# A minibinder against a Glycera globin

The starting design was a helical minibinder of 87 residues, lying with its third and fourth helices against the monomeric globin component M-IV of Glycera dibranchiata. Nothing was tested at the bench, so all structures and changes in binding described here are computed predictions.

Target sequence: MGLSAAQRQVVASTWKDIAGSDNGAGVGKECFTKFLSAHHDIAAVFGFSGASDPGVADLGAKVLAQIGVAVSHLGDEGKMVAEMKAVGVRHKGYGYKHIKAEYFEPLGASLLSAMEHRIGGKMTAAAKDAWAAAYADISGALISGLQS

Starting binder: SKKRREEVKKKFNELLDNPELAPEEIEEELKKEKPTAEEGIDLDWEVTFKHASLIGTPEYEKLLPRFERISEILDEYIKEAIKKEKQ

Here is the predicted structure of the unmutated complex.
């Protein structure tokens, strides 16, 4: 299910607040720290000793930067899907090869929570709905690559 | 090694930051460096960071095709590196 033009606008405008001056690195660190604290078995899949591993902040920054690029392409769904699928293919063949599709639902919840924590009232109910739709599209494309 | 990975990233960022270098010139330097698949994935992240930092700036539309071309070059390089390493 794609995003409406209004939803794409809300995601793009709130992304600027989420990204701040660090391309979203702070939001990413918060997201993955909470996510991996609740899922120690998944931390091992990423090659980390736990949620306190110094690599967690680096992973969070990378993921948020990639989300930013995907958001910049929401008006060109085919391009966004192709790019995210390519990311998934690279990760299937190298790196985090045991990443499972089932990880992305709780990761999405942690991400939305971290975004809301960082931008407060700008994360309206409409913005939450729009981001849930965007995340579903982005993660679905990535999962398609992981499973190809 | 960690030192090798950081040195490769540093050299590549110098290329990215030089607007006088065409993507194909950057490709030539990449081929001389011969990064592993893992190192190539590091470099793809460096391109992603630079791209993301430009979203919303006045320069973005002008620079976008350059980043898109560099991303294509890296994607092809990484795919080939993965194949060679898995043989």
């Amino acid at each position: 299910m794609g995003l409406s033009a209004a939803q794409r606008q809300v995601v793009a405008s709130t992304w600027k607040d989420i990204a701040g001056s660090d391309n979203g690195a702070g939001v990413g660190k918060e997201c993955f720290t909470k996510f991996l604290s609740a899922h120690h078995d998944i931390a091992a899949v990423f090659g980390f000793s736990g949620a306190s591993d110094p690599g967690v902040a680096d992973l969070g920054a990378k993921v948020l930067a990639q989300i930013g690029v995907a958001v910049s392409h929401l008006g060109d769904e085919g391009k966004m899907v192709a790019e995210m699928k390519a990311v998934g293919v690279r990760h299937k063949g190298y790196g985090y090869k045991h990443i499972k599709a089932e990880y992305f639902e709780p990761l999405g919840a942690s991400l939305l929570s971290a975004m809301e924590h960082r931008i407060g009232g700008k994360m309206t109910a409409a913005a939450k709905d729009a981001w849930a739709a965007a995340y579903a599209d982005i993660s679905g494309a990535l999962i398609s690559g992981l499973q190809s | 090694s960690k030192k090798r990975r950081e040195e490769v990233k540093k050299k590549f960022n110098e290329l990215l930051d030089n607007p006088e270098l065409a993507p194909e010139e950057i490709e030539e330097e990449l081929k001389k460096e011969k990064p592993t698949a893992e190192e190539g994935i590091d470099l793809d992240w460096e391109v992603t960071f630079k791209h993301a930092s430009l979203i919303g700036t006045p320069e973005y539309e002008k620079l976008l095709p350059r980043f898109e071309r560099i991303s294509e070059i890296l994607d092809e390089y990484i795919k080939e590196a993965i194949k060679k390493e898995k043989q």

In the middle of the interface, binder Trp45, Thr48, Phe49, His51, Ala52 and Ile55 covered the target helix running from Ala61 to Ser72. At one end, binder Ala37, Glu38, Ile41, Ile82 and Glu85 gathered around target Tyr94. Binder Asp44 and Asp75 formed salt bridges with target Arg90, and binder Glu68 with target Lys79.

## Tyr94 and the charged patches

The first design carried A37W and E85W, and its predicted affinity was lower than at the start. Binder Ala37 had touched target Tyr94, and Glu85 had hydrogen-bonded to it. The variant could not be placed reliably, perhaps because two indoles crowded the tyrosine.

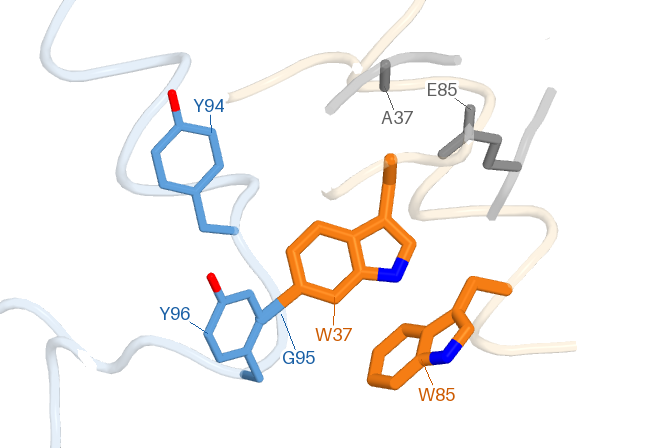
A37W and E85W near target Tyr94, Gly95 and Tyr96, with old side chains gray, new ones orange and target residues blue. Each close-up shows one of several predicted models, with close polar atoms joined by dashes; the description keeps to bonds found in a majority of the models.

With H51R and D75Q, predicted affinity was much higher. Binder Arg51 kept the histidine's contact with target Val69, and added a hydrogen bond to target His73 and a salt bridge to Glu83. Binder Gln75 lay against target Arg90 without the former salt bridge. Arginine's reach and charge offer a likely explanation, though neither mutation was tried alone. Both were carried forward.

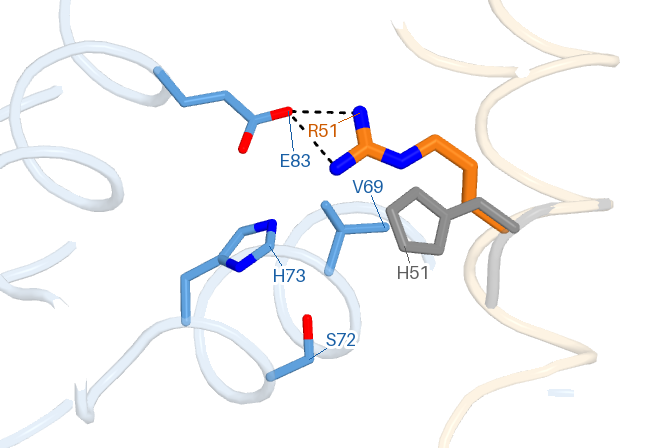
H51R among target Val69, Ser72, His73 and Glu83.

## The central helix and its flanks

A52V alone gave a higher predicted affinity and joined the best design so far. The binder's alanine had touched only target Ala65, whereas valine also reached Asn23 and Gly68. Small target residues leave a shallow hollow here, which the extra methyl groups probably filled.

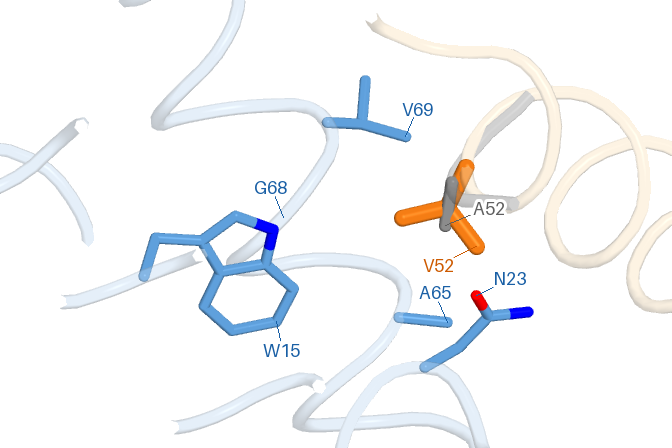
A52V beside target Trp15, Asn23, Ala65, Gly68 and Val69.

Predicted affinity was much lower with I41V and D44N. Binder Val41 still met target Tyr94, but Asn44 only grazed target Arg90, where aspartate had made a salt bridge. Losing that pairing with nothing in return may have been costly, as may the smaller side chain at 41.

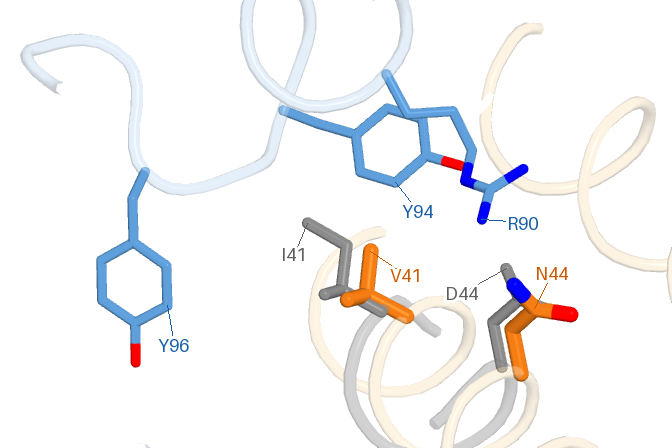
I41V and D44N with target Arg90, Tyr94 and Tyr96.

I55F with E68D also left predicted affinity much lower. Binder Phe55 added target Trp15 and Val71 to isoleucine's contact with Ser72. Meanwhile, the shorter binder Asp68 lost the salt bridge to target Lys79 and sat near target Glu83, where repulsion may have outweighed any gain from the ring.

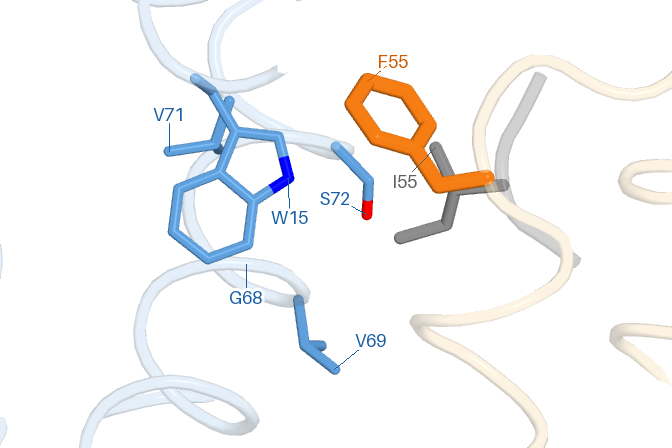
I55F near target Trp15, Val71 and Ser72.

Combining I41F with the reversion V52A made predicted affinity much lower. Binder Phe41 spread beyond target Tyr94 to Arg90, His91 and Tyr96, while binder Ala52 gave up target Asn23 and Gly68. The reversion probably accounted for some of the loss, and the ring's wider contacts did not make up for it.

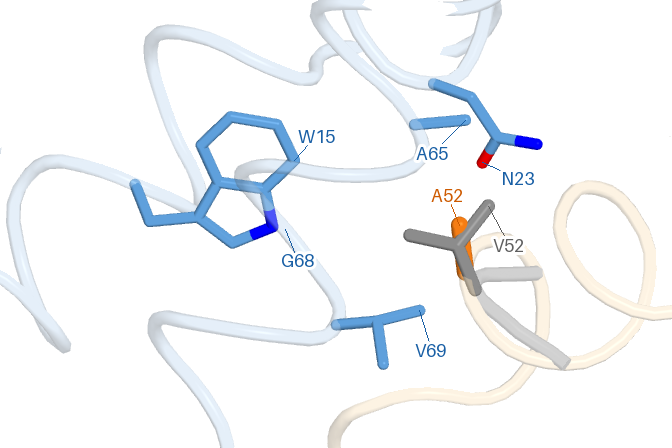
V52A facing target Asn23, Ala65 and Gly68.

For F49Y and V52I, predicted affinity was again much lower. Binder Phe49 had rested on target Lys62 and Ala65, beside Val52 in its hollow. No trustworthy binding arrangement emerged, so it is only a guess that the added hydroxyl or carbon overfilled this area.

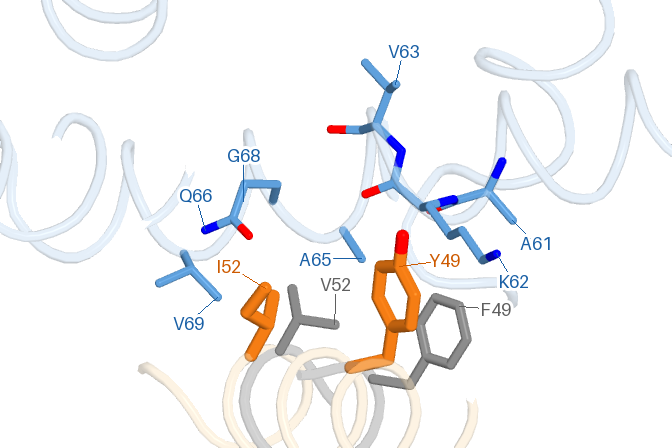
F49Y and V52I, overlaid on the earlier design's pose, near target Lys62, Ala65 and Gly68.

The design with I55N and I82F had much lower predicted affinity. The binder's isoleucines had touched target Ser72 and Tyr94, at opposite ends of the interface. One became polar and the other bulkier, but the variant's position was too uncertain to show which mattered.

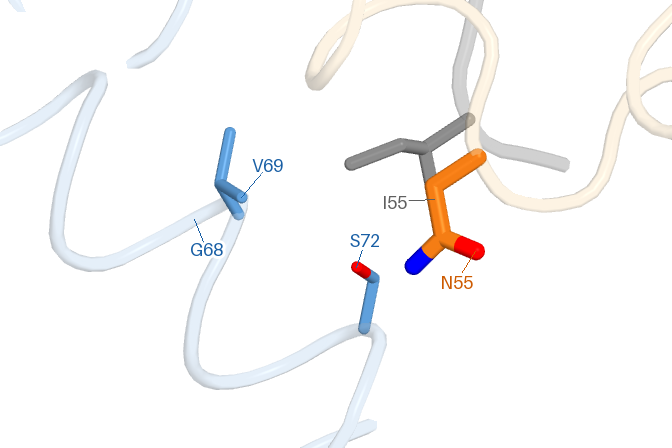
I55N, superimposed on the earlier design's pose, beside target Gly68, Val69 and Ser72.

F49L paired with V52A brought a large drop in predicted affinity. Binder Leu49 only brushed target Lys62 and Ala65, which phenylalanine had covered, and binder Ala52 again touched just Ala65. Shrinking both neighbours probably left the centre loosely filled.

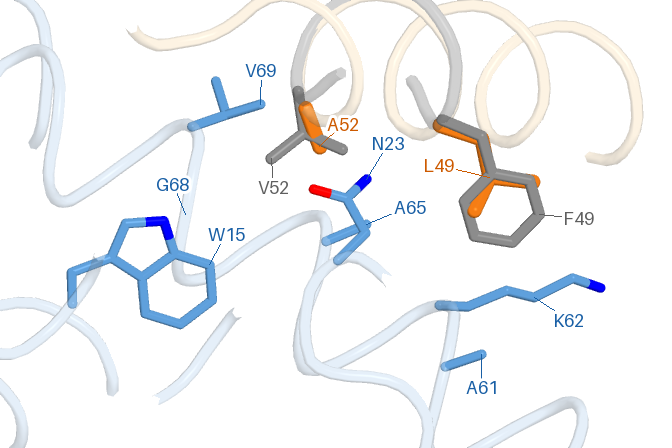
F49L and V52A near target Asn23, Ala61, Lys62 and Ala65.

The single mutation L54F made predicted affinity much lower. Neither side chain at this binder position touched the target consistently, so direct contacts do not explain the result. Binder Val52 lost target Gly68, and contacts shifted around target Arg90 and Tyr94, suggesting an indirect effect on how the helices sat.

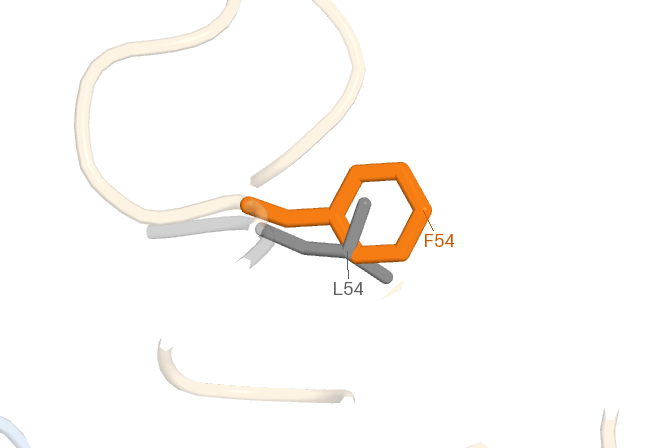
L54F, with no target residue near enough to be drawn.

## Around His73, Glu83 and Arg90

With R51Y and I82V, predicted affinity came out much lower, and the binder's placement was uncertain. Tyrosine could not reproduce binder Arg51's salt bridge to target Glu83, a plausible cause. Binder Ile82, which had touched target Tyr94, was shortened at the same time and may have contributed.

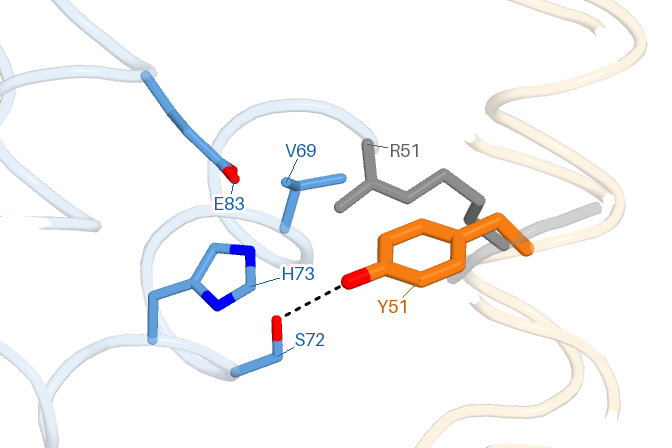
R51Y with target Val69, Ser72, His73 and Glu83.

D44Q and L64E together gave a higher predicted affinity and were both kept. Binder Leu64 had only skimmed target Lys79, whereas Glu64 lay against target His73 and hydrogen-bonded to it, while binder Arg51 lost its own bond to that histidine. Binder Gln44 traded the salt bridge for packing against target Arg90, so a negative charge was not essential there. Binder Thr48 also gained a hydrogen bond to target Gln66. The new partner for His73 may have helped, but the two mutations were not separated.

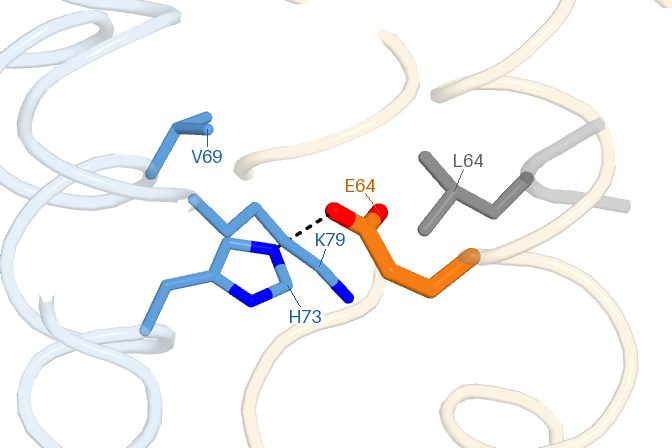
L64E near target Val69, His73 and Lys79.

Predicted affinity was essentially unchanged with V52Q and Q75W, which were not adopted. Binder Gln52 lost target Gly68 but reached Trp15 and hydrogen-bonded to the backbone of Asn23. Binder Trp75 gave up glutamine's hydrogen bonds to target Arg90 and the Ala86 backbone, lying instead across Arg90, Gly93 and Tyr94. Gains and losses may have cancelled.

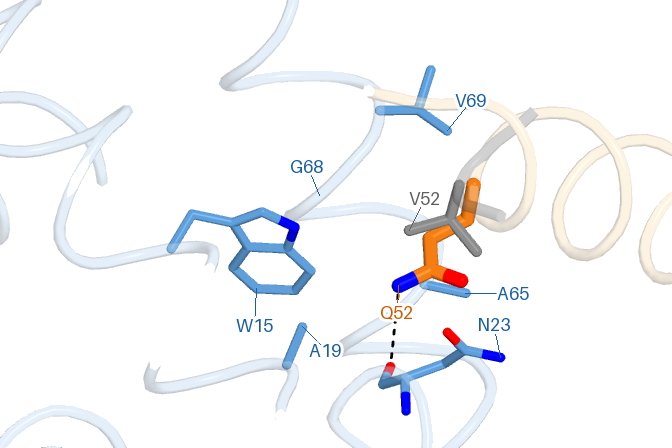
V52Q among target Trp15, Asn23, Ala65 and Gly68.

## Along the helix from Ala65 to Ser72

T48H with Q75L produced a much lower predicted affinity. Binder His48 kept a hydrogen bond to target Gln66 but lost threonine's close fit against Ala65 and Gln66. Binder Leu75 scarcely reached target Ala86, offering neither glutamine's hydrogen bonds nor tryptophan's broad contact. Either change could have been responsible.

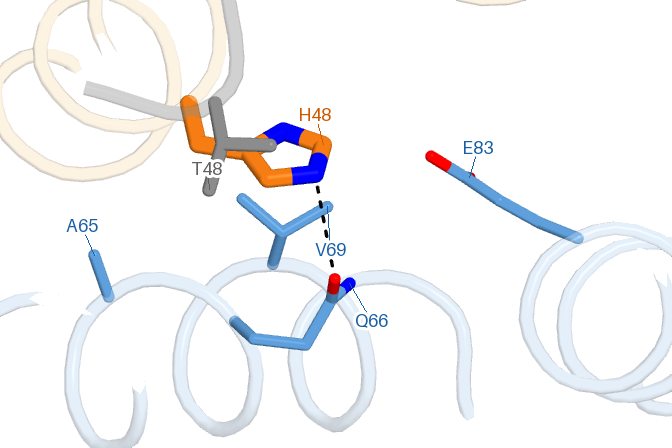
T48H beside target Ala65, Gln66 and Val69.

Predicted affinity was much lower for T48K and I55L too. Binder Leu55 touched target Gly68 and Ser72 just as isoleucine had. Binder Lys48 still bonded to target Gln66 but moved from Ala65 to Val69, and binder Arg51 lost its salt bridge to target Glu83. A long, positive neighbour may have displaced the arginine.

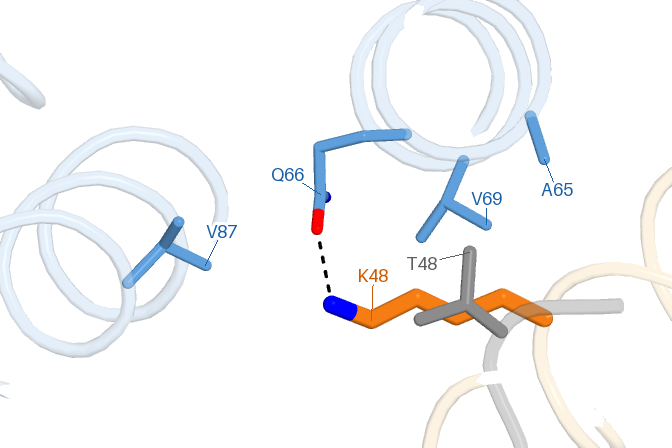
T48K with target Ala65, Gln66, Val69 and Val87.

R51N and I55S resulted in much lower predicted affinity, with no dependable model of the complex. Binder Arg51 had engaged target Val69 and Glu83, and Ile55 had covered target Gly68 and Ser72. Short polar replacements presumably supplied neither the charge nor the nonpolar surface.

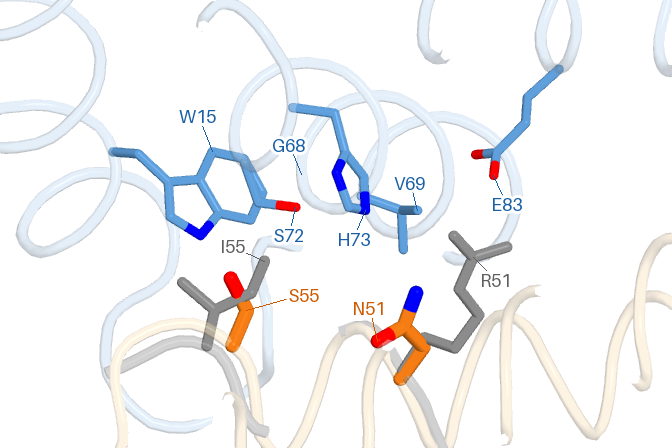
R51N and I55S, laid over the earlier design's pose, near target Gly68, Val69, Ser72 and Glu83.

## The whole interface

The best design overall carried D44Q, H51R, A52V, L64E and D75Q. Its predicted affinity was much higher than the starting design's, and its interface was modelled with confidence.

Final binder: SKKRREEVKKKFNELLDNPELAPEEIEEELKKEKPTAEEGIDLQWEVTFKRVSLIGTPEYEKLEPRFERISEILQEYIKEAIKKEKQ

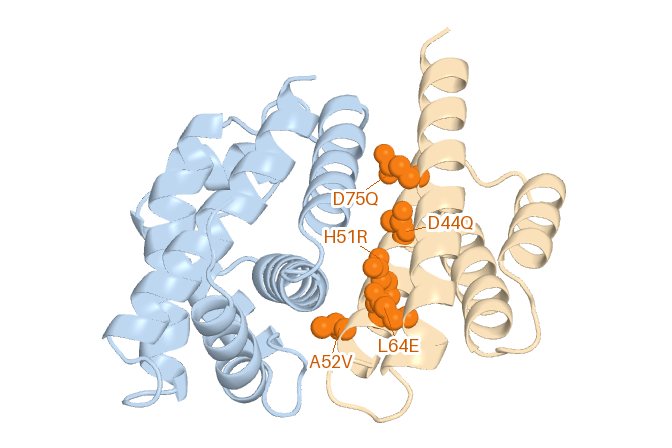
The final complex, with the target pale blue, the binder pale orange and side chains that differ from the start as orange spheres.

The predictions favor a close fit over target Ala65 and Gly68, with binder Phe49, compact Thr48, Ile55 and a side chain larger than alanine at 52. Valine there was the only improvement traced to a single mutation. Beside this core, they favor long charged residues: binder Arg51 for target Glu83, Glu64 for target His73 and Glu68 for target Lys79. Target Arg90 was well served by neutral glutamines at binder positions 44 and 75, and target Tyr94 by the original cluster of binder Ala37, Glu38, Ile41, Ile82 and Glu85.

The changes to avoid, with the caveat that most were tried in pairs, are removing the binder's charge at 51, shortening its side chains at 44, 49 or 68, enlarging 48, putting small polar residues at 55 and adding rings at 37, 41, 82 or 85. Binder Leu54 is best left alone, although it made no consistent contact with the target.